# Designing a binder for a TerB family tellurite resistance protein

The target is a TerB family tellurite resistance protein from Clostridium; the sequence shown may be one domain of it.

Target sequence: MNIREILKTEDSKLNFLRGLIRLSKIDGNVSDEEKLFFSQTAVQLEMKEESISLLENCWLSDEKIEVEFKTKRESLFFIQQAVQLCAMDGVYHDNEIKEIKLLGNELGLLESSIEKIEIWVEDGLKWQALGEHLLDIEA

Starting binder, 65 residues: MKPTELFDLVAEKIKETDDKTEVVKLLKELLKKESGKNAKYIKEMLALAEKNYSVFSFIMRMVSN

Predicted starting complex, target first:
């Protein structure tokens, strides 16, 4: 999925990374996969320097990080990416699950939509793991 | 080495010098020693550093504090 085709404006890019920062602050620990994903995303989006500066302020502040998108498609994409990131490293904490649901609600998404995305991501990770396992066994 | 040790080394180098050439040199030296997940992480970091070092280094510093 091409992230730049979905997140077309600086506001959308900023809100996407703000949402990811909010999730990483829940447990106080940023995983290796999260560190790399933040870097990859920021580089791929070709964000402006002033946007990057705002991310640091967001990171350092104790205030609630508000997230919004202009379209439902962007909001759904954010939730899908957030679920995938939190589940991918094998450490999907109850606090992250709760925060993703809270974020989805704040973005105006139905809880049933969030749950469908969670199932979809979980099935995809299982499919990828089975595929990798097959390649190891038959190689 | 452990993956968290890899990320700490890179972040420490960025804080020490904040020089693309020195950070890329470190990553290339580590790549000669590392395998598996660490080699994958190092290759990805090299690509990011070459594409946009200022964004890469900023994020690495931010998430390591």
């Amino acid at each position: 999925m091409n992230i730049r085709e979905i997140l077309k404006t600086e506001d959308s890019k900023l809100n996407f990374l703000r949402g990811l920062i909010r999730l990483s602050k829940i447990d106080g620990n940023v995983s290796d996969e999260e560190k790399l994903f933040f870097s990859q995303t920021a580089v791929q989006l070709e964000m402006k320097e002033e946007s990057i500066s705002l991310l640091e302020n967001c990171w350092l502040s104790d205030e609630k990080i508000e997230v919004e998108f202009k379209t439902k498609r962007e909001s759904l994409f954010f939730i899908q990416q957030a679920v995938q990131l939190c589940a991918m490293d094998g450490v999907y904490h109850d606090n992250e699950i709760k925060e993703i649901k809270l974020l989805g609600n704040e973005l105006g998404l139905l809880e049933s939509s969030i749950e469908k995305i969670e199932i979809w991501v979980e099935d995809g990770l299982k499919w990828q793991a089975l595929g990798e396992h097959l390649l190891d066994i038959e190689a | 080495m452990k993956p968290t040790e890899l990320f700490d080394l890179v972040a420490e180098k960025i804080k020490e010098t904040d020089d693309k050439t020195e950070v890329v040199k470190l990553l290339k030296e580590l790549l000669k020693k590392e395998s598996g997940k660490n080699a994958k992480y190092i290759k990805e970091m090299l690509a990011l550093a070459e594409k946009n070092y200022s964004v890469f280094s900023f994020i690495m510093r931010m998430v390591s504090n």

Every structure and every binding result described here is computed; none has been measured in a laboratory.

## 1. Asn65 to Gln

We are deciding which designs to keep. Should the binder with Asn65 to Gln bind the target worse than the starting design, the first running best? Asn65 is the last residue, in the loop after helix 4, and it makes no steady contact with the target.

No, it is predicted to bind better, and the swap is carried forward. Gln65 hydrogen-bonds to the target's Glu56, and the binder's Tyr41 now also rests against the target's Asp32. Gln has the same amide group as Asn on a longer side chain, and that extra length probably helps it reach Glu56.

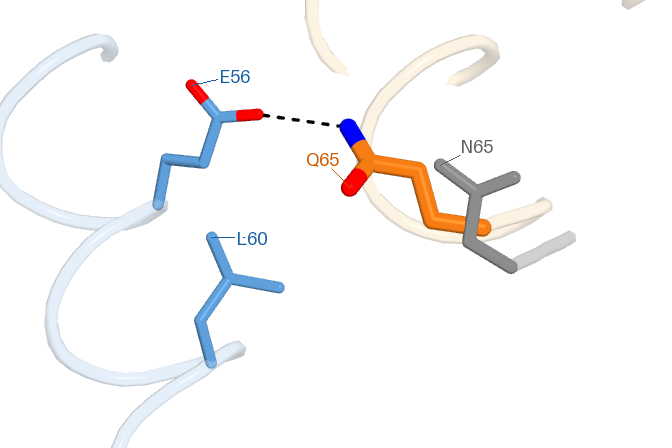
Asn65 to Gln in close-up, with the old side chain in gray, the new one in orange and the target's Glu56 and Leu60 in blue. Dashes in these pictures mark polar contacts in a single prediction; the discussion ignores those that don't recur across predictions.

## 2. Phe56 to Leu

Is the interaction with the target likely to be reinforced by Phe56 to Leu? Phe56 is in helix 4, where it only grazes the target's Ser39 and Val43.

No, it is likely to be badly undermined: the design is predicted to bind far worse, and the running best stays. The model no longer settles on a reliable placement for the binder, so there are no new contacts to read. Leu is greasy too, but smaller and without an aromatic ring. The old contacts are too slight to explain so large a drop.

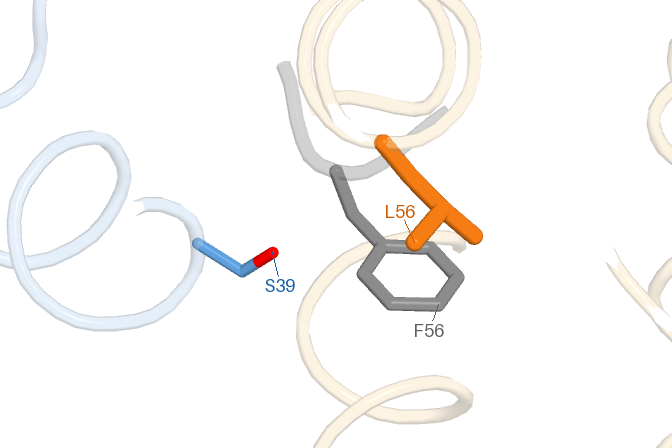
Phe56 to Leu in close-up, with the target's Ser39.

## 3. Thr4 to Leu with Met62 to Glu

Do Thr4 to Leu and Met62 to Glu, made together, confer improved recognition of the target? Thr4, in helix 1, lightly touches the target's Asp32. Met62, in helix 4, lies against Leu55, Glu56 and Trp59, and its backbone hydrogen-bonds to Trp59.

No, recognition is predicted to be far worse, and the running best is unchanged. Again the binder has no trustworthy placement. One likely problem is that Glu62 would bring a negative charge to a spot that holds greasy residues and the acidic Glu56. The two swaps were not separated, so the share of each is unknown.

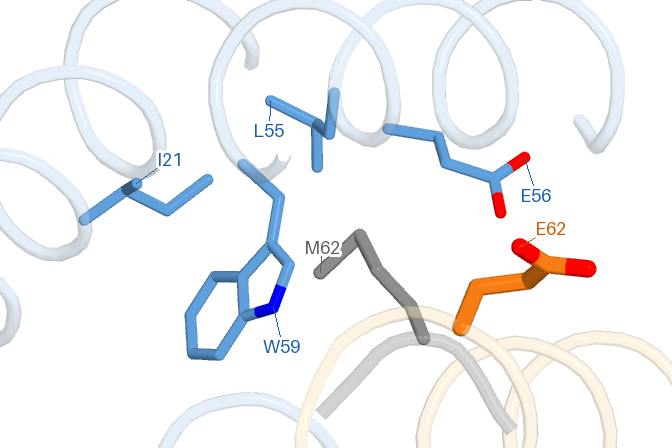
Met62 to Glu in close-up, with the variant laid onto the earlier design's pose and the target's Ile21, Leu55, Glu56 and Trp59.

## 4. Glu44 to Asn

Comment on whether Glu44 to Asn favours or disfavours binding to the target. Glu44 is in helix 3, where it lies against the target's Leu36 and hydrogen-bonds to Gln40.

It is predicted to disfavour binding, and the swap is not kept. Asn44 still touches Leu36, but the hydrogen bond to Gln40 is gone. Asn is shorter than Glu and carries no charge, so the likeliest reason is that it cannot replace that bond.

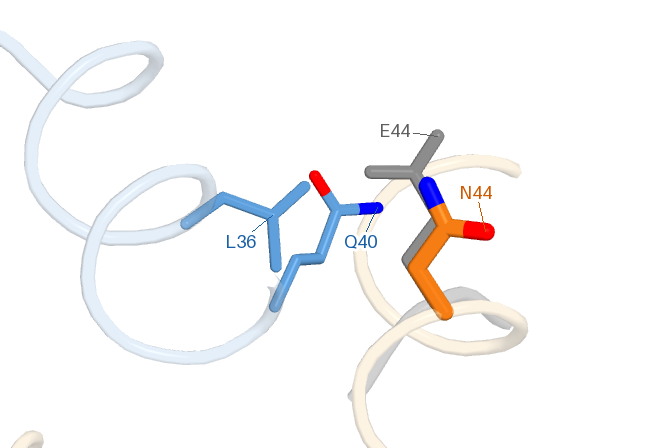
Glu44 to Asn in close-up, with the target's Leu36 and Gln40.

## 5. Asp18 to Asn with Lys40 to Tyr

Suppose Asp18 to Asn and Lys40 to Tyr were introduced into the binder together. What would happen to its binding? Asp18 is in a loop and Lys40 in helix 3, and neither makes steady contact with the target.

It would likely improve, and both swaps join the running best. Asn18 still touches nothing on the target, while Tyr40 now lies against Leu36. A broad aromatic ring plausibly suits that greasy residue better than a charged lysine does. Only Tyr40 shows a new contact, but the pair was tried as one, so the gain cannot be credited to it alone.

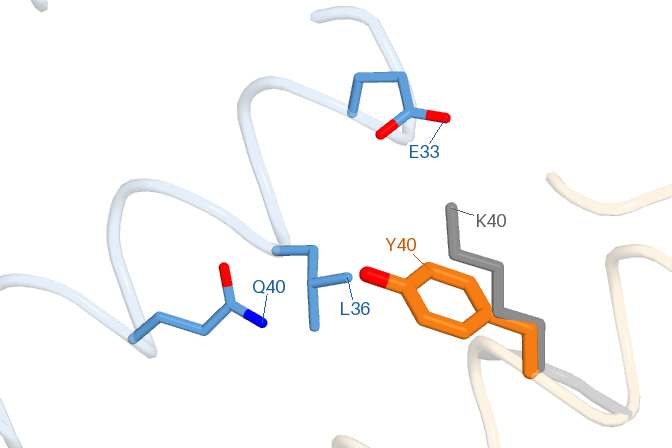
Lys40 to Tyr in close-up, with the target's Glu33, Leu36 and Gln40.

## 6. Phe58 to Tyr

Should the design with Phe58 to Tyr be expected to bind the target worse than the running best? Phe58, in helix 4, sits against the target's Ile52, Ser53 and Glu56.

Yes, it is predicted to be worse, and Phe58 stays. Tyr58 keeps its place against Ile52 and Ser53 and gains a hydrogen bond to Glu56. Elsewhere, though, Gln65 loses its own hydrogen bond to Glu56, and the Met62 backbone loses the one to Trp59. The added hydroxyl seems to win one bond at the cost of two.

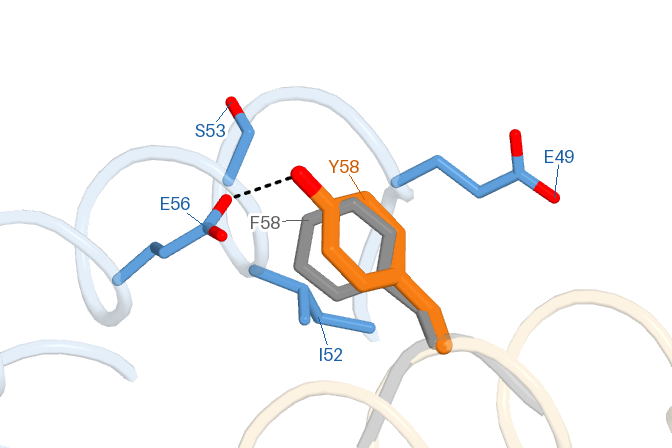
Phe58 to Tyr in close-up, with the target's Glu49, Ile52, Ser53 and Glu56.

## 7. Phe56 to Met

Is the interaction with the target likely to be reinforced by Phe56 to Met? This is the helix 4 position from the second design, where Phe56 makes only slight contact with Ser39 and Val43.

No, it is likely to be undermined: binding is predicted to be worse, though the drop is smaller than with Leu, and the running best keeps Phe56. Met56 makes only a faint contact with Val43. Like Leu, Met lacks an aromatic ring, which may matter here, but the contacts with the target are too slight to show why.

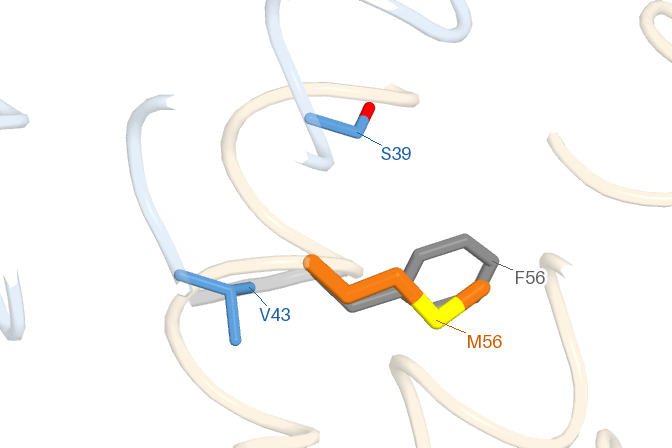
Phe56 to Met in close-up, with the target's Ser39 and Val43.

## 8. Tyr41 to Ala with Phe58 to Tyr

Do Tyr41 to Ala and Phe58 to Tyr together confer improved recognition of the target? Tyr41, in helix 3, lies against Asp32, Glu33 and Leu36 and hydrogen-bonds to Glu33. Phe58 sits against Ile52, Ser53 and Glu56.

No, recognition is predicted to worsen greatly, and neither swap is kept. Ala41 is left with a faint touch on Leu36. Tyr58 bonds to Glu56, while Gln65 again loses its bond there. Phe58 to Tyr alone gave a smaller loss, so removing the large Tyr41 side chain probably accounts for much of the rest.

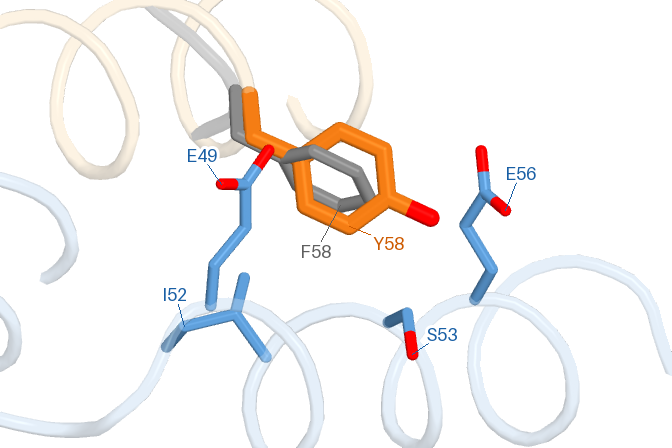
Phe58 to Tyr in close-up, with the target's Glu49, Ile52, Ser53 and Glu56.

## 9. Ser54 to His with Gln65 to His

Comment on whether Ser54 to His and Gln65 to His favour or disfavour binding to the target. Ser54, at the start of helix 4, hydrogen-bonds to Glu49, and Gln65 hydrogen-bonds to Glu56.

Together they are predicted to disfavour it, and the running best stands. His54 keeps the bond to Glu49 and also lies against that residue. His65, however, has no steady contact. The lost bond to Glu56 is the visible cost and may explain the result, but the swaps were not tested apart.

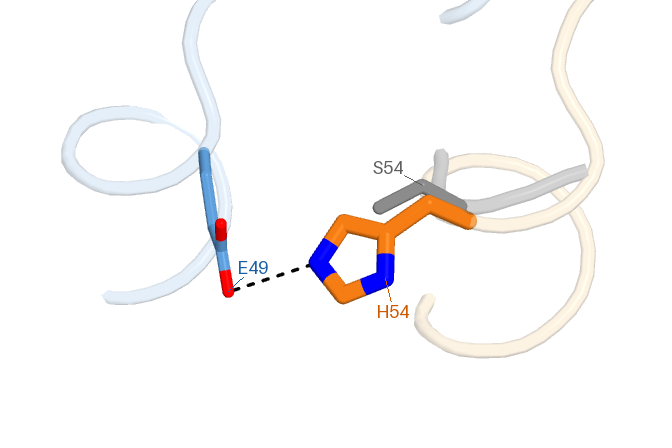
Ser54 to His in close-up, with the target's Glu49.

## 10. Lys37 to Tyr with Phe56 to Leu

Suppose Lys37 to Tyr and Phe56 to Leu were introduced together. What would happen to the binder's binding? Lys37, in helix 3, has no steady contact with the target, and Phe56 makes only its slight contacts with Ser39 and Val43.

It would probably weaken a great deal, so both swaps are dropped. Tyr37 still touches nothing, and Leu56 grazes Val43. The whole binder shifts: Pro3 and Thr4 gain contacts with the target, while Phe7, Tyr40 and Tyr41 lose some of theirs. Phe56 to Leu was just as damaging alone, so it is probably enough to cause this; the effect of Tyr37 stays unknown.

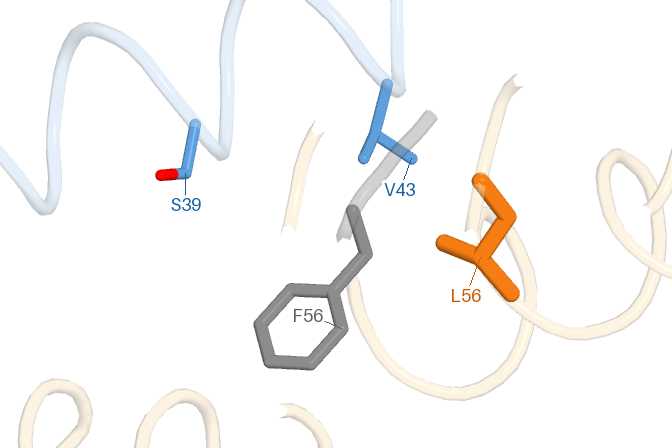
Phe56 to Leu in close-up, with the target's Ser39 and Val43.

## 11. Glu44 to Leu with Leu48 to Tyr

Would a binder carrying Glu44 to Leu and Leu48 to Tyr be expected to bind worse than the running best? Both residues are in helix 3. Glu44 lies against Leu36 and hydrogen-bonds to Gln40, and Leu48 nestles among Ser39, Gln40 and Val43.

Yes, far worse by prediction, and the running best is kept. The model gives no dependable placement. Leu44 cannot form the side-chain bond to Gln40, and Tyr48 is much bulkier than the leucine it replaces. Either could be at fault, and this pair cannot say which.

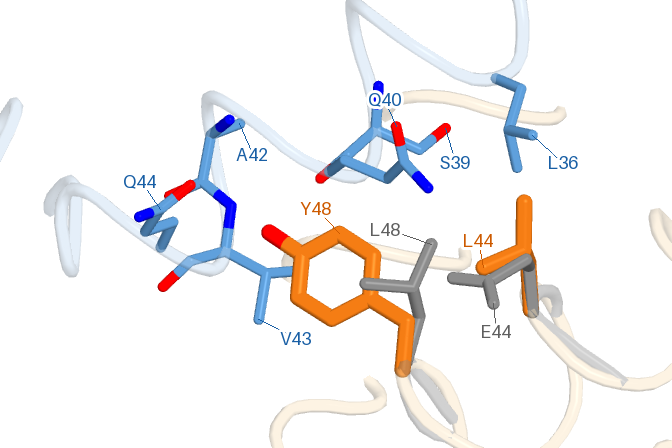
Glu44 to Leu and Leu48 to Tyr in close-up, with the variant laid onto the earlier design's pose and the target's Leu36, Ser39, Gln40, Ala42, Val43 and Gln44.

## 12. Ile59 to Leu

Is the interaction with the target likely to be reinforced by Ile59 to Leu? Ile59, in helix 4, lies against the target's Phe38, Ser39, Ala42 and Ile52.

No, it is likely to be strongly undermined, with binding predicted to be far worse; Ile59 stays. Leu59 keeps only Ser39, and the nearby Val63 loses its contact with Trp59. Ile and Leu are equally greasy and contain the same atoms, so the difference probably lies in where the side chain branches.

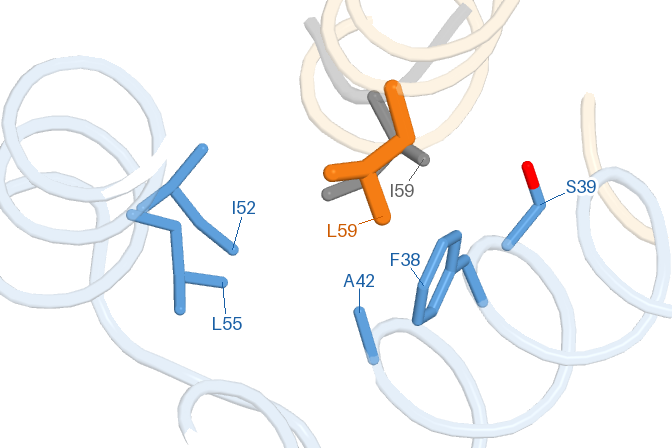
Ile59 to Leu in close-up, with the target's Phe38, Ser39, Ala42, Ile52 and Leu55.

## 13. Val55 to Tyr

Does Val55 to Tyr confer improved recognition of the target? Val55, in helix 4, fits against Ala42, Val43 and Ile52.

No, recognition is predicted to be far worse, and the running best is unchanged. The binder loses any reliable placement, so no new contacts can be described. Tyr is much larger than Val and carries a polar hydroxyl, and there is probably no room for it where a small greasy side chain fitted.

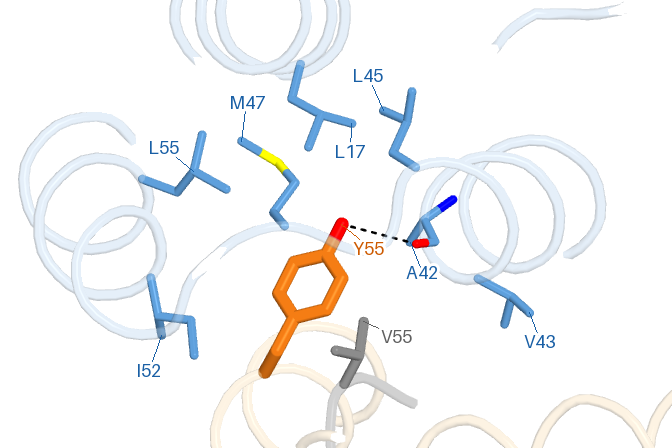
Val55 to Tyr in close-up, with the target's Leu17, Ala42, Val43, Leu45, Met47, Ile52 and Leu55.

## 14. Phe58 to Leu

Comment on whether Phe58 to Leu favours or disfavours binding to the target. Phe58 still lies against Ile52, Ser53 and Glu56 in the running best.

It is predicted to do neither: binding comes out about the same, and Phe58 is retained. Leu58 touches Glu49 and Ile52, and Ser54 now also lies against Glu49. The contacts given up at Ser53 and Glu56 seem to be roughly balanced by those gained, which suggests that an aromatic ring is not essential here.

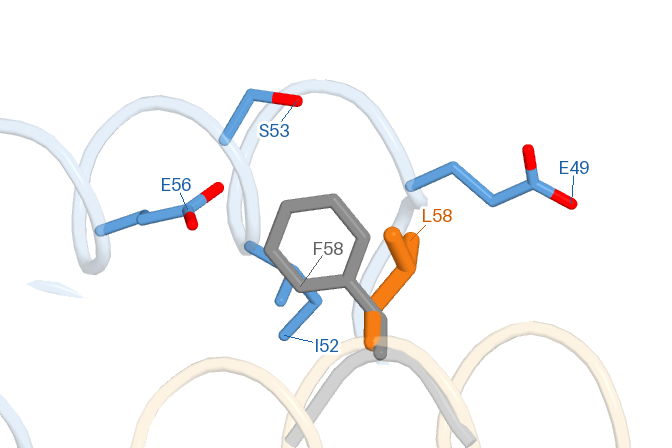
Phe58 to Leu in close-up, with the target's Glu49, Ile52, Ser53 and Glu56.

## 15. Leu48 to Gln

Suppose Leu48 to Gln were introduced into the binder. What would happen to its binding? Leu48 sits in helix 3 against Ser39, Gln40 and Val43.

It would probably weaken, so Leu48 remains. Gln48 stays against Ser39 and Gln40 and gains a hydrogen bond to Ser39, but it loses Val43, and Tyr40 comes away from Leu36. The new polar bond apparently does not make up for the lost greasy contact.

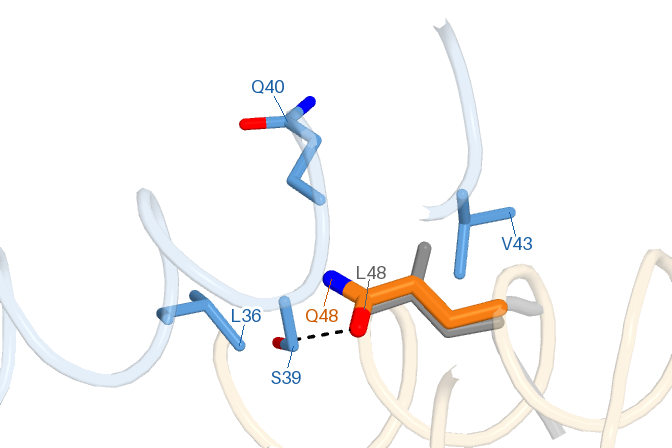
Leu48 to Gln in close-up, with the target's Leu36, Ser39, Gln40 and Val43.

## 16. Tyr40 to Arg

Should the design with Tyr40 to Arg bind the target worse than the running best? Tyr40, in helix 3, lies against the target's Leu36.

No, it is predicted to bind about the same, and the running best keeps Tyr40. Arg40 trades the contact with Leu36 for a salt bridge to Glu33, its positive charge meeting a negative one. The two kinds of contact seem to be worth about the same here.

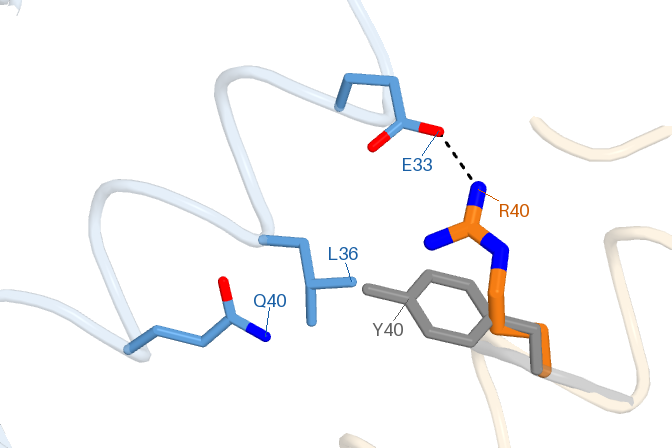
Tyr40 to Arg in close-up, with the target's Glu33, Leu36 and Gln40.

## 17. Phe58 to Arg

Is the interaction with the target likely to be reinforced by Phe58 to Arg? Phe58 has the same neighbours as before: Ile52, Ser53 and Glu56.

Yes, it is likely reinforced; binding is predicted to be better, and Arg58 joins the running best. Arg58 forms salt bridges with Glu49 and Glu56, hydrogen-bonds to Ser53 and to the backbone of Glu49, and still lies against Ile52. Gln65 loses its bond to Glu56. A long, positively charged side chain plausibly suits a spot between two acidic residues.

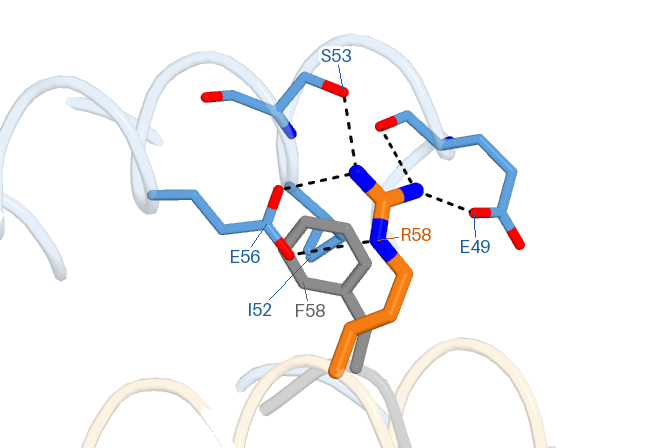
Phe58 to Arg in close-up, with the target's Glu49, Ile52, Ser53 and Glu56.

## 18. Thr4 to Asp with Phe7 to Val

Do Thr4 to Asp and Phe7 to Val together confer improved recognition of the target? Both residues are in helix 1. The backbone of Thr4 hydrogen-bonds to Asp32, and Phe7 lies against Asp32, Lys35 and Leu36.

No; recognition is predicted to be about the same, and neither swap is kept. Asp4 hydrogen-bonds to the backbone of Asp32 and touches Ser31, but its negative charge sits close to that of Asp32. Val7 still reaches all three of Phe7's neighbours. In helix 3, Tyr41 loses its bond to Glu33 and Glu44 its contact with Leu36. Gains and losses probably offset each other.

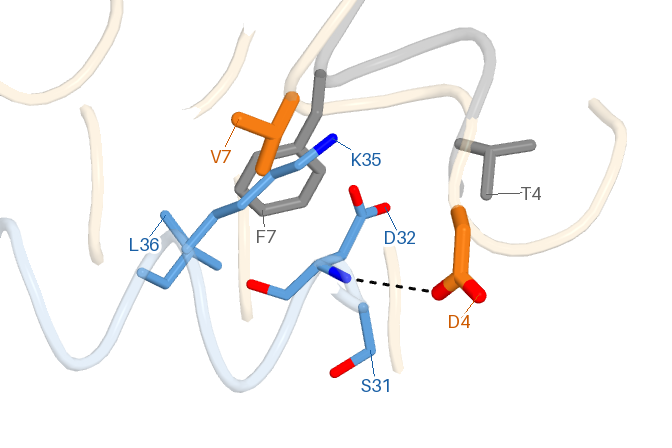
Thr4 to Asp and Phe7 to Val in close-up, with the target's Ser31, Asp32, Lys35 and Leu36.

## 19. Val55 to Gln

Comment on whether Val55 to Gln favours or disfavours binding to the target. Val55 fits against Ala42, Val43 and Ile52.

It is predicted to disfavour binding strongly, and Val55 stays. Gln55 hydrogen-bonds to the backbone of Met47 but gives up all three greasy neighbours. Ser54, Ile59 and Met62 each lose a contact as well. A polar side chain probably fits poorly among greasy residues, even when it finds a bond nearby.

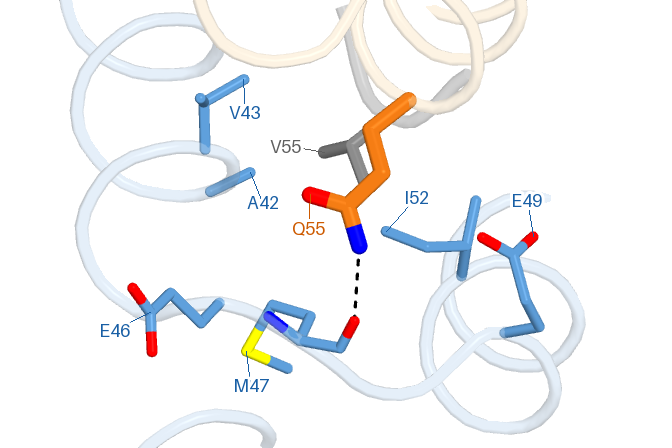
Val55 to Gln in close-up, with the target's Ala42, Val43, Glu46, Met47, Glu49 and Ile52.

## Which design comes out on top?

The overall best is the running best after Phe58 to Arg. It differs from the start by Asn65 to Gln, Asp18 to Asn, Lys40 to Tyr and Phe58 to Arg, and it is predicted to bind far better.

Final binder: MKPTELFDLVAEKIKETNDKTEVVKLLKELLKKESGKNAYYIKEMLALAEKNYSVFSRIMRMVSQ

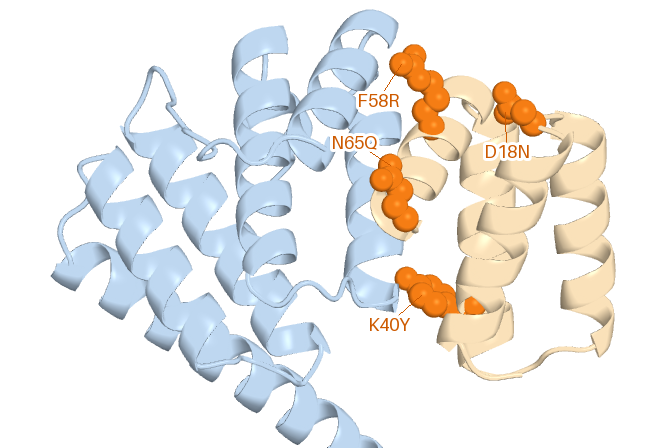
The whole final complex, with the target in pale blue, the binder in pale orange and the side chains that differ from the start as orange spheres.

## What does this target want from a binder?

The predictions favor a greasy centre with polar and charged contacts around it. At the centre, Val55 and Ile59 of helix 4 meet the target's Ala42 and Ile52, and Leu48 of helix 3 joins Val55 at Val43. Position 55 wants something small and greasy: both Tyr and Gln are predicted to be far worse. Position 59 wants Ile, since even Leu costs a great deal. Position 48 favors Leu over Gln; Tyr there was tried only alongside Glu44 to Leu.

Phe56 is best left alone. Leu and Met both do worse, although its contacts with the target are too slight to say why.

Around the edge, charge and reach matter more. Position 58 favors Arg, which can pair with Glu49 and Glu56; Leu matches Phe there, and Tyr is worse. Position 44 favors Glu over Asn, probably for its bond to Gln40. Position 40 accepts either Tyr, against Leu36, or Arg, paired with Glu33. Tyr41 appears worth keeping for its contacts with Asp32, Glu33 and Leu36, though its loss was seen only alongside Phe58 to Tyr. Gln65 helped when it arrived, but its bond to Glu56 is gone once Arg58 is present, so its later value is unclear.

The predictions advise against bulky or polar side chains at position 55, and against trading a greasy contact for a single hydrogen bond at positions 48 and 55. An acidic residue at position 62, near Glu56, also looks risky, though that swap was tried only together with Thr4 to Leu.